Mutations in an antibody Fv directed at ribosome-associated translation inhibitor RaiA

Target, RaiA from a Lentisphaerota bacterium: MSIEITARHAKIHDRLQDYARGKADGLCLDFPKIENVHVILEFERHVYRAQVVVQSKGAQVVGVGEHEENVVTAIDEAMEKATRQLRKQREKRVEARHGA

Starting Fv, with heavy chain (HC) and light chain (LC) each numbered sequentially: VH: EVQLQESGPSLVKPSQTLSLTCSVTGDSVTRGSSSWIRKFPGNKLEYMGYIKSKGKTTYHPSLKSRISITRDTSKNQYYLQLNSVTTEDTATYYCARRALAYWGQGTSVTVSS VL: DIVLTQSPATLSVTPGDSVSLSCRASQSVAINLHWYQQKSHESPRLLIKYESILLSGIPSRFSGSGSGTDFTLSINSVETEDFGMYFCQQDRKSPKTFGGGTKLEIK

Here is the predicted structure of the unmutated complex.
Amino acid sequence: MSIEITARHAKIHDRLQDYARGKADGLCLDFPKIENVHVILEFERHVYRAQVVVQSKGAQVVGVGEHEENVVTAIDEAMEKATRQLRKQREKRVEARHGA
Amino acid sequence: EVQLQESGPSLVKPSQTLSLTCSVTGDSVTRGSSSWIRKFPGNKLEYMGYIKSKGKTTYHPSLKSRISITRDTSKNQYYLQLNSVTTEDTATYYCARRALAYWGQGTSVTVSS
Amino acid sequence: DIVLTQSPATLSVTPGDSVSLSCRASQSVAINLHWYQQKSHESPRLLIKYESILLSGIPSRFSGSGSGTDFTLSINSVETEDFGMYFCQQDRKSPKTFGGGTKLEIK
């Protein structure tokens, strides 16, 4: 299991990357089947964008968040969307086992 | 170099509308958020609201019924209107942009009969 | 609304002293805590964003720390130009709020 943070702009300081890593750590604790989390942080055309790519066995989940002022809000949104998708995948696995 | 300058009346009578202008140079009002903040006597700061780069506004709940923030992109200006003022609206008013990274000089407004 | 409580209200020091200013939030603001300086007859000036990121042009004697609900602004060896008001501000939850301020004054 690995976590990678990519910052694509000088405005995205180390403290913000540390925040993203902490959120990714939490995600891995909540979903032990995760193999890799990649968080991409960008600032383009005056908007902060966060993209969270989660790899599990045979599945990929992507969450995206954006905010004009607050990169932390962008990260939180991206993580929420990824979490929502991971919960759906876990529910489908439970359903598939019962429907056999 | 980003510069912000407030302009408008320094004295407004109760029940009237306070109207202020923020003139922006060195940056576009279409890039990032544009905010109004006020500082009351006694040094209390209040975030009044903002207008986003695409024109959507968000206001402090206590002001929502009487505040309007608008802009003119061709003049690179944005505006505050505060309706039905009382003496409790006496404050120094600031415009600020880009998550409060850039501030204007401030303009003192007294509401008095 | 998230209430930010700054302490002390006034801090009297001699140039050269090192000081710490406290800001406490009524609920977690994560790292969304920013510090401003306001000198007499001036507009506020952003010093630190996201609890510890020093803005360009701000002297390195300023630093910030904390997270969640408890935050500190530190000034190592206060200079005469540092006297004035200091405010914390959160933008974790709407509405954005400011602390009541700490006045840093000469002893």
């Amino acid at each position: 299991m690995s976590i990678e943070i990519t910052a694509r702009h000088a405005k995205i300081h180390d403290r913000l990357q540390d925040y993203a890593r902490g959120k990714a750590d939490g995600l891995c604790l909540d979903f032990p089947k995760i193999e890799n989390v990649h968080v991409i942080l960008e600032f383009e055309r005056h908007v902060y964008r966060a993209q969270v790519v989660v790899q599990s066995k045979g599945a990929q989940v992507v969450g995206v968040g954006e905010h004009e002022e607050n990169v932390v809000t962008a990260i939180d949104e991206a993580m929420e969307k990824a979490t929502r998708q991971l919960r759906k995948q876990r529910e489908k696995r439970v359903e598939a086992r019962h429907g056999a | 170099e980003v510069q912000l300058q407030e302009s408008g009346p320094s004295l407004v009578k109760p029940s009237q509308t306070l109207s202020l202008t923020c003139s922006v140079t060195g940056d576009s009002v279409t890039r990032g958020s544009s905010s109004w903040i006020r500082k009351f006597p006694g040094n209390k700061l209040e975030y009044m609201g903002y207008i986003k780069s695409k024109g959507k506004t968000t206001y402090h709940p206590s002001l929502k019924s009487r505040i309007s923030i608008t802009r003119d992109t061709s003049k690179n200006q944005y505006y505050l209107q505060l309706n039905s003022v009382t003496t409790e609206d006496t404050a120094t008013y600031y415009c600020a942009r880009r998550a409060l990274a850039y501030w204007g000089q401030g303009t003192s407004v007294t509401v008095s009969s | 609304d998230i209430v930010l409580t700054q302490s002390p209200a006034t801090l009297s020091v001699t140039p050269g002293d090192s000081v710490s200013l406290s800001c406490r939030a009524s609920q977690s603001v994560a790292i969304n805590l920013h510090w401003y300086q306001q000198k007499s007859h001036e507009s506020p000036r952003l010093l630190i964003k996201y609890e510890s990121i020093l803005l360009s042009g701000i002297p390195s004697r300023f630093s910030g720390s904390g997270s969640g609900t408890d935050f500190t602004l530190s000034i190592n060896s206060v200079e005469t130009e540092d006297f004035g008001m200091y405010f914390c501000q959160q933008d974790r939850k709407s509405p954005k709020t400011f602390g009541g301020g700490t006045k840093l004054e000469i002893k």

All structures and binding effects described here are model predictions, not experimental measurements.

Mutant 1. The predicted effect on binding of HC S to R at position 53, LC S to R at 52 and LC I to F at 53 is negative. In CDR-H2, R53 trades a hydrogen bond to target E68 for a salt bridge. In CDR-L2, however, R52 brings positive charge against target R15, and F53 keeps only target H13 of the H13, R15 and L16 patch that isoleucine covers. LC Y50 also loses its hydrogen bonds to the target backbone. Repulsion and poorer packing may outweigh the new bridge, and the starting design remains the current lead.

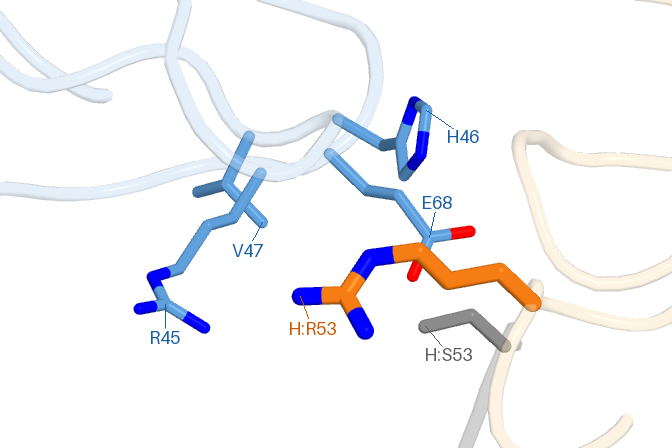
HC S to R at position 53 near target H46 and E68, with the old side chain gray, the new one orange and target residues blue. Each close-up shows one of several predicted models, with close polar atoms joined by dashes; a bond that most other predictions lack is treated as absent in the text.

Mutant 2. Judged against the current lead, the variant with LC I to L at both positions 31 and 53 has a looser predicted hold on the target. L31, in CDR-L1, still rests on target Y19 and V72 but leaves R15, while L53 retains only target H13. Leucine is as hydrophobic as isoleucine but branches farther from the backbone, so shape may matter at one or both sites.

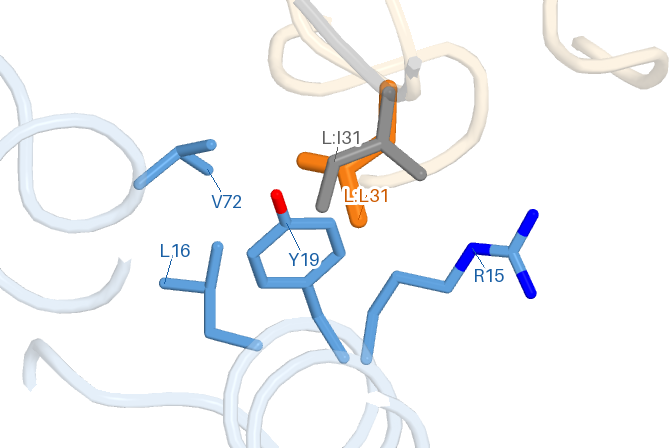
LC I to L at position 31, with target R15, L16, Y19 and V72.

Mutant 3. Once HC R to F at position 98 and LC S to D at 52 are made, the modelled interaction is undermined. Both old residues only graze the target. Now F98, in CDR-H3, lies against target H46, which also gains a hydrogen bond from HC D27, and D52 meets target R15 without forming a salt bridge. These added contacts do not explain the decline.

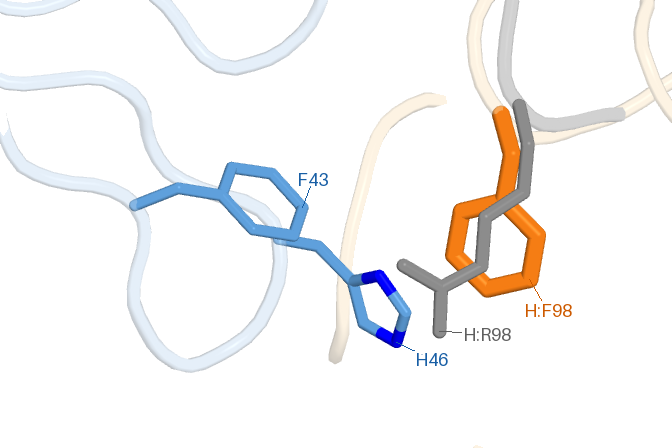
HC R to F at position 98, with target F43 and H46.

Mutant 4. Introduced together, HC S to W at position 53 and LC I to F at 53 are a large setback for predicted binding. The complex cannot be modelled reliably, so new contacts cannot be assigned. Mutant 1 still docks with the same phenylalanine, which suggests, without proving, that tryptophan fits poorly where the small serine hydrogen-bonds to target E68.

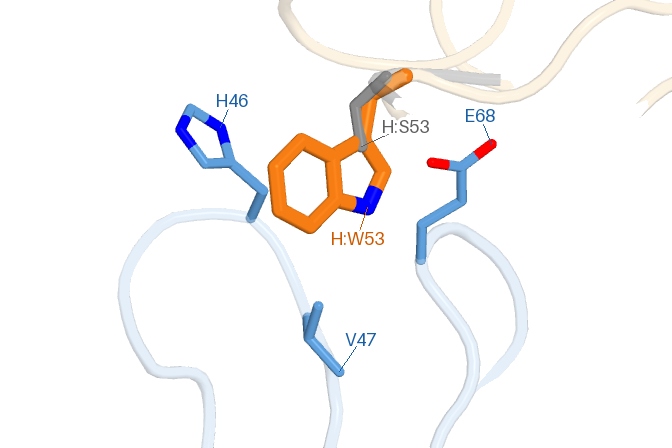
HC S to W at position 53, with target H46, V47 and E68.

Mutant 5. With HC G to L at position 32, LC E to S at 51 and LC D to N at 91, the binder is expected to bind less tightly. L32, in CDR-H1, adds packing on target H46, and N91, in CDR-L3, keeps the backbone hydrogen bond to target N70. S51 gives up the glutamate's packing and salt bridge with target R15. That lost charge pair is a plausible cost, despite new hydrogen bonds elsewhere, but it is not tested alone.

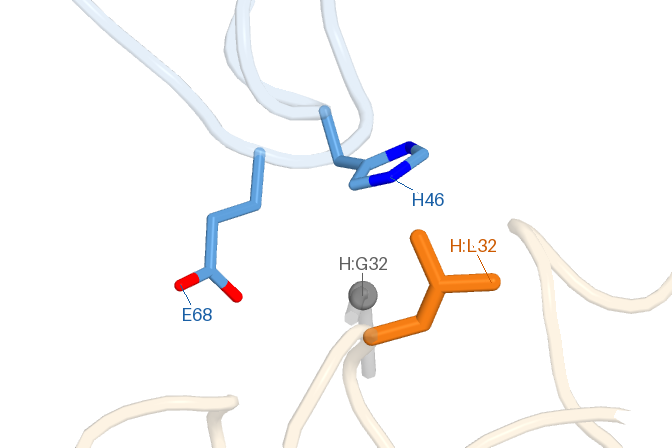
HC G to L at position 32, with target H46 and E68.

Mutant 6. The computed effect of LC R to I at position 92 on binding is negative. This CDR-L3 arginine hydrogen-bonds to target Y19 and forms a salt bridge with target D76. Isoleucine can do neither and merely brushes target V72 and D76. HC A99 also loses its backbone hydrogen bond to target E69. The contacts alone do not establish which difference matters.

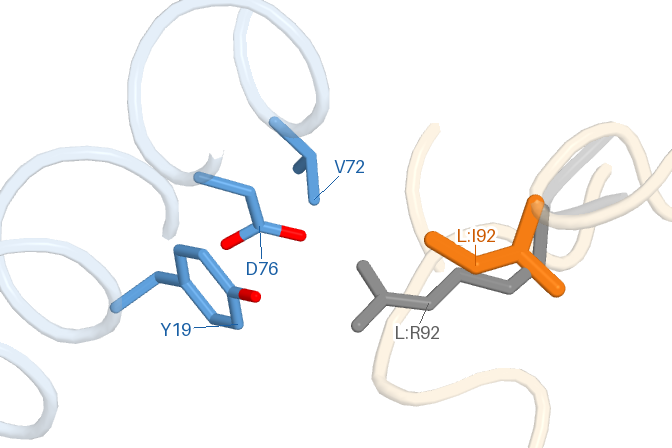
LC R to I at position 92, with target Y19, V72 and D76.

Mutant 7. Judged against the current lead, the variant with LC S in place of R at position 92 has a predicted hold that is neither firmer nor looser. Serine makes no lasting target contact, and the HC A99 bond is again lost, so neither that bond nor the arginine appears essential. New contacts from LC Y50 and D91 to target N70, absent in mutant 6, may compensate. The current lead is unchanged.

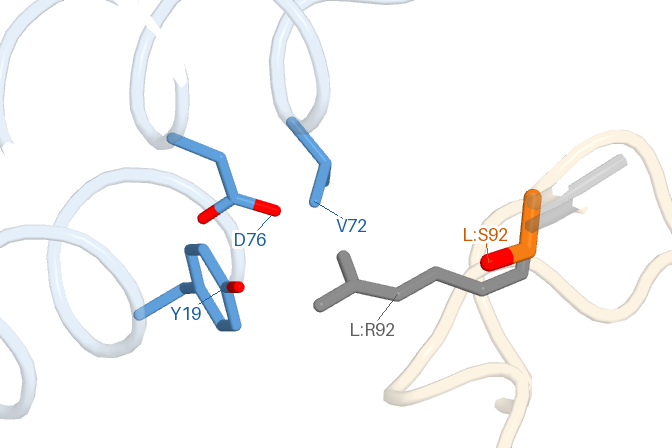
LC R to S at position 92, with target Y19, V72 and D76.

Mutant 8. Once HC R to L at position 31, HC L to M at 100 and LC I to V at 53 are made, the predicted interaction is strengthened. L31 packs against target H46 as arginine does, but without the charge. Position 100 stays clear of the target. V53 keeps target H13 while losing R15 and L16, and LC Y50 loses its bond to the target E69 backbone. The contacts do not account for the gain, and no single mutation can be credited. All three pass into the current lead.

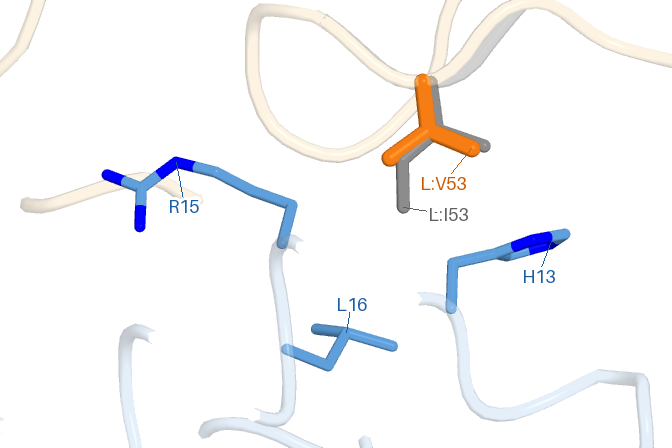
LC I to V at position 53, with target H13, R15 and L16.

Mutant 9. Introduced into this binder, LC N to S at position 32 is an improvement for predicted binding. The shorter CDR-L1 side chain keeps the hydrogen bond to target N70 and gives up packing on target V72. LC D91 now packs against N70 and hydrogen-bonds to it through its side chain instead of its backbone. Serine may leave room for a better polar fit around N70. This mutant becomes the current lead.

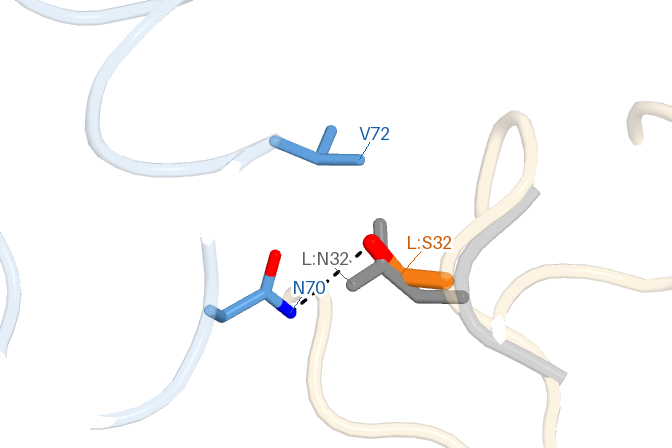
LC N to S at position 32, with target N70 and V72.

Mutant 10. With LC I to W at position 31, the binder is expected to bind less tightly. Isoleucine spans target R15, Y19 and V72, whereas tryptophan packs only on Y19. LC D91 also comes close to the like-charged target E69. Taken with mutant 2, this suggests that the site suits the compact branching of isoleucine more than hydrophobic bulk as such.

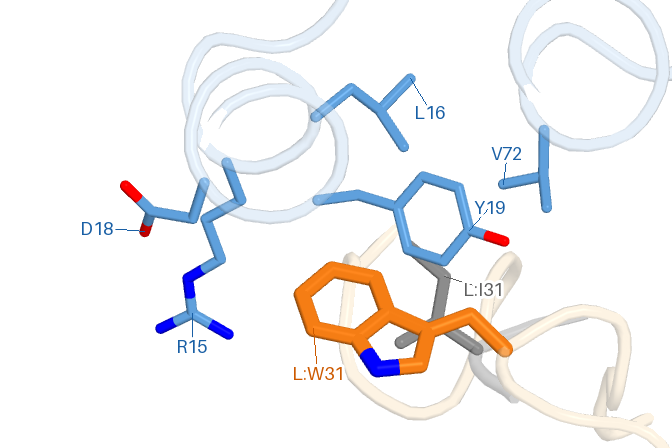
LC I to W at position 31, with target R15, L16, Y19 and V72.

Mutant 11. The predicted effect on binding of HC K to D at position 54 with LC Y to S at 50 is negative. LC Y50 covers target L16, V71 and V72 and hydrogen-bonds to the V71 backbone. Serine does neither, probably leaving this hydrophobic patch poorly filled. HC position 54 only skims target E68 before and after, although aspartate is a less suitable neighbour for that acid and may contribute.

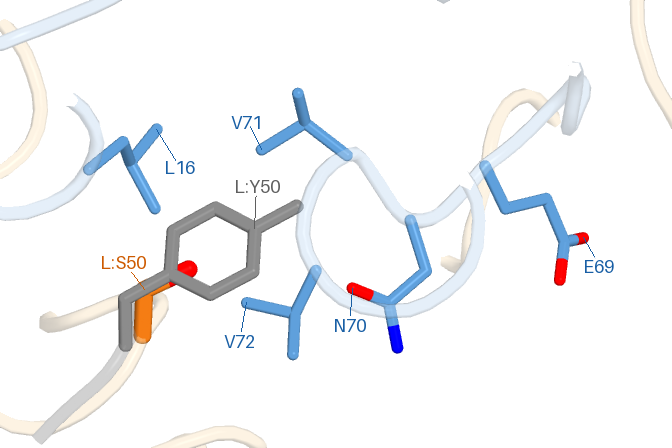
LC Y to S at position 50, with target L16, V71 and V72.

Mutant 12. Judged against the current lead, the variant with HC L to I at position 31, HC Y to V at 50 and LC S to W at 52 has a far looser predicted hold. I31 still packs on target H46, and HC position 50 remains marginal to target E69. W52 leaves the edge of target R15 to lie against K11, and the hydrogen bonds from LC S32 to target N70 and LC Y50 to target V71 disappear. The bulky ring may displace the binder, though the HC mutations could share responsibility.

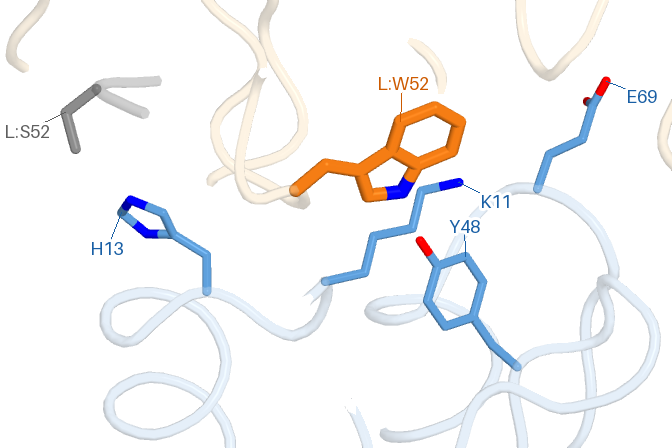
LC S to W at position 52, with the previous binder overlaid on the new pose and target K11, H13, Y48 and E69 drawn.

Mutant 13. Once LC A to T at position 30 and LC R to I at 92 are made, the modelled interaction is strengthened. T30, in CDR-L1, packs on target Y19, which alanine scarcely reaches. I92 surrenders the arginine's bonds to target Y19 and D76, but also removes a positive charge that in the current lead lies near target K23. Because the same mutation at 92 is unfavorable in mutant 6, the gain may come from T30 or from the changed background. Both mutations are carried forward.

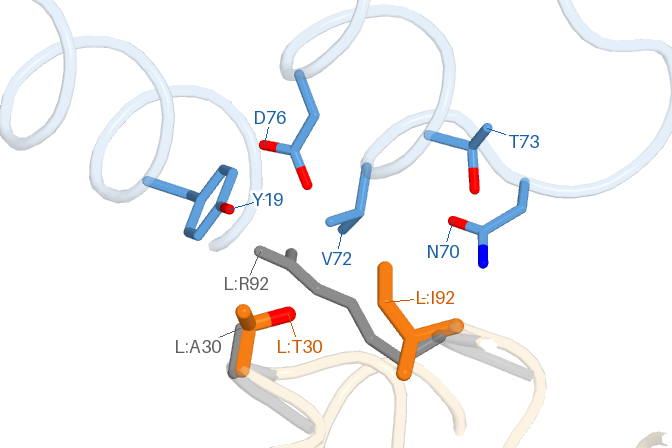
LC A to T at position 30 and R to I at 92, with target Y19, N70, V72, T73 and D76.

Mutant 14. Introduced together, HC G to V at position 32, LC S to K at 52 and LC K to H at 96 are a setback for predicted binding. V32 gains packing on target H46, but K52 sets a like charge beside target R15. In CDR-L3, H96 loses the lysine's salt bridge to target E69, and HC S33 shifts its hydrogen bond from E69 to E68. Poorer charge matching at both sites is a likely explanation.

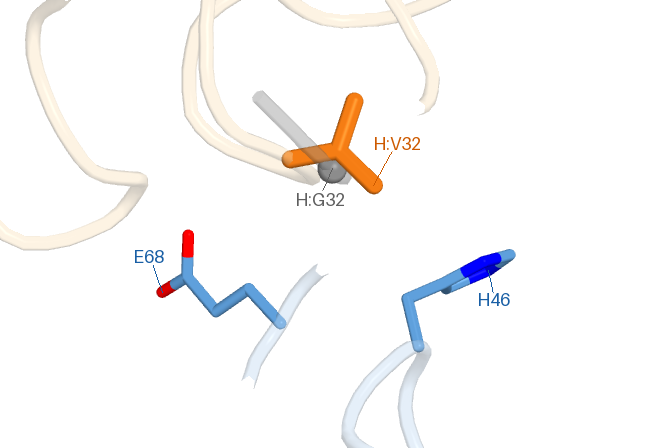
HC G to V at position 32, with target H46 and E68.

Mutant 15. With HC T to S at position 30 and LC I to T at 92, the binder is expected to bind about as tightly. Neither residue at HC position 30 engages the target, and T92 gives up only the isoleucine's glancing contacts. LC D91 loses its backbone bond to target N70 and nears target E69, at no evident net cost. Both mutated sites appear peripheral in this background, and the current lead stays.

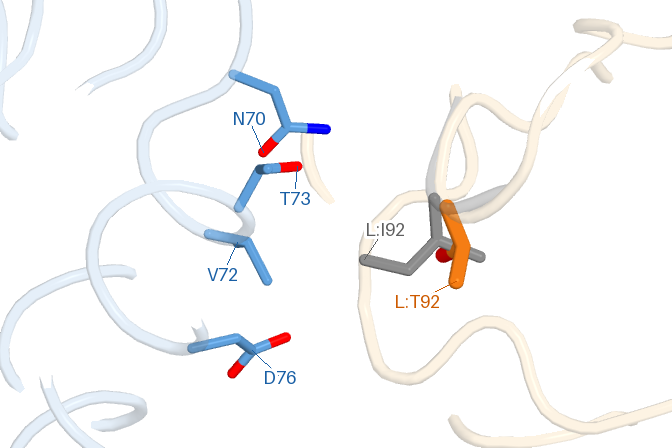
LC I to T at position 92, with target N70, V72, T73 and D76.

The best design overall is mutant 13, which has a confidently modelled interface and is predicted to bind far better than the starting Fv. It carries L31 and M100 on the HC, and T30, S32, V53 and I92 on the LC.

Final sequence: VH: EVQLQESGPSLVKPSQTLSLTCSVTGDSVTLGSSSWIRKFPGNKLEYMGYIKSKGKTTYHPSLKSRISITRDTSKNQYYLQLNSVTTEDTATYYCARRAMAYWGQGTSVTVSS VL: DIVLTQSPATLSVTPGDSVSLSCRASQSVTISLHWYQQKSHESPRLLIKYESVLLSGIPSRFSGSGSGTDFTLSINSVETEDFGMYFCQQDIKSPKTFGGGTKLEIK

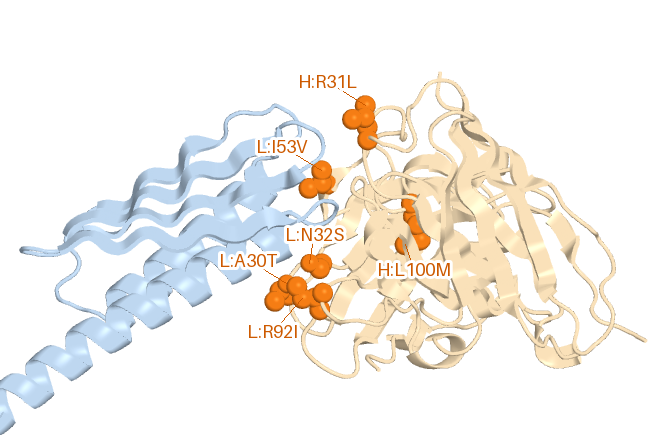
The final complex, with the target pale blue, the binder pale orange and side chains that differ from the start as orange spheres.

The predictions favor closely fitting nonpolar contacts on the target's helices. An aromatic LC Y50 covers target L16, V71 and V72 and bonds to the target backbone, while a compact, branched LC I31 spans R15, Y19 and V72. At the edges, LC T30 meets target Y19, LC V53 meets H13 and R15, and HC L31 meets H46, although their individual contributions are unresolved.

On the target loop from E68 to N70, the predictions favor small hydrogen-bonding side chains: HC S53 for E68, HC S33 for E69 and LC S32, assisted by LC D91, for N70. Opposite charges complete the fit, with LC K96 at target E69 and LC E51 at target R15. A salt bridge to target D76 appears dispensable.

They disfavor tryptophan at LC position 31 and, on the evidence of combined mutations, larger residues at HC 32, HC 53 and LC 52, positive charge beside target R15, and removal of LC Y50, E51 or K96.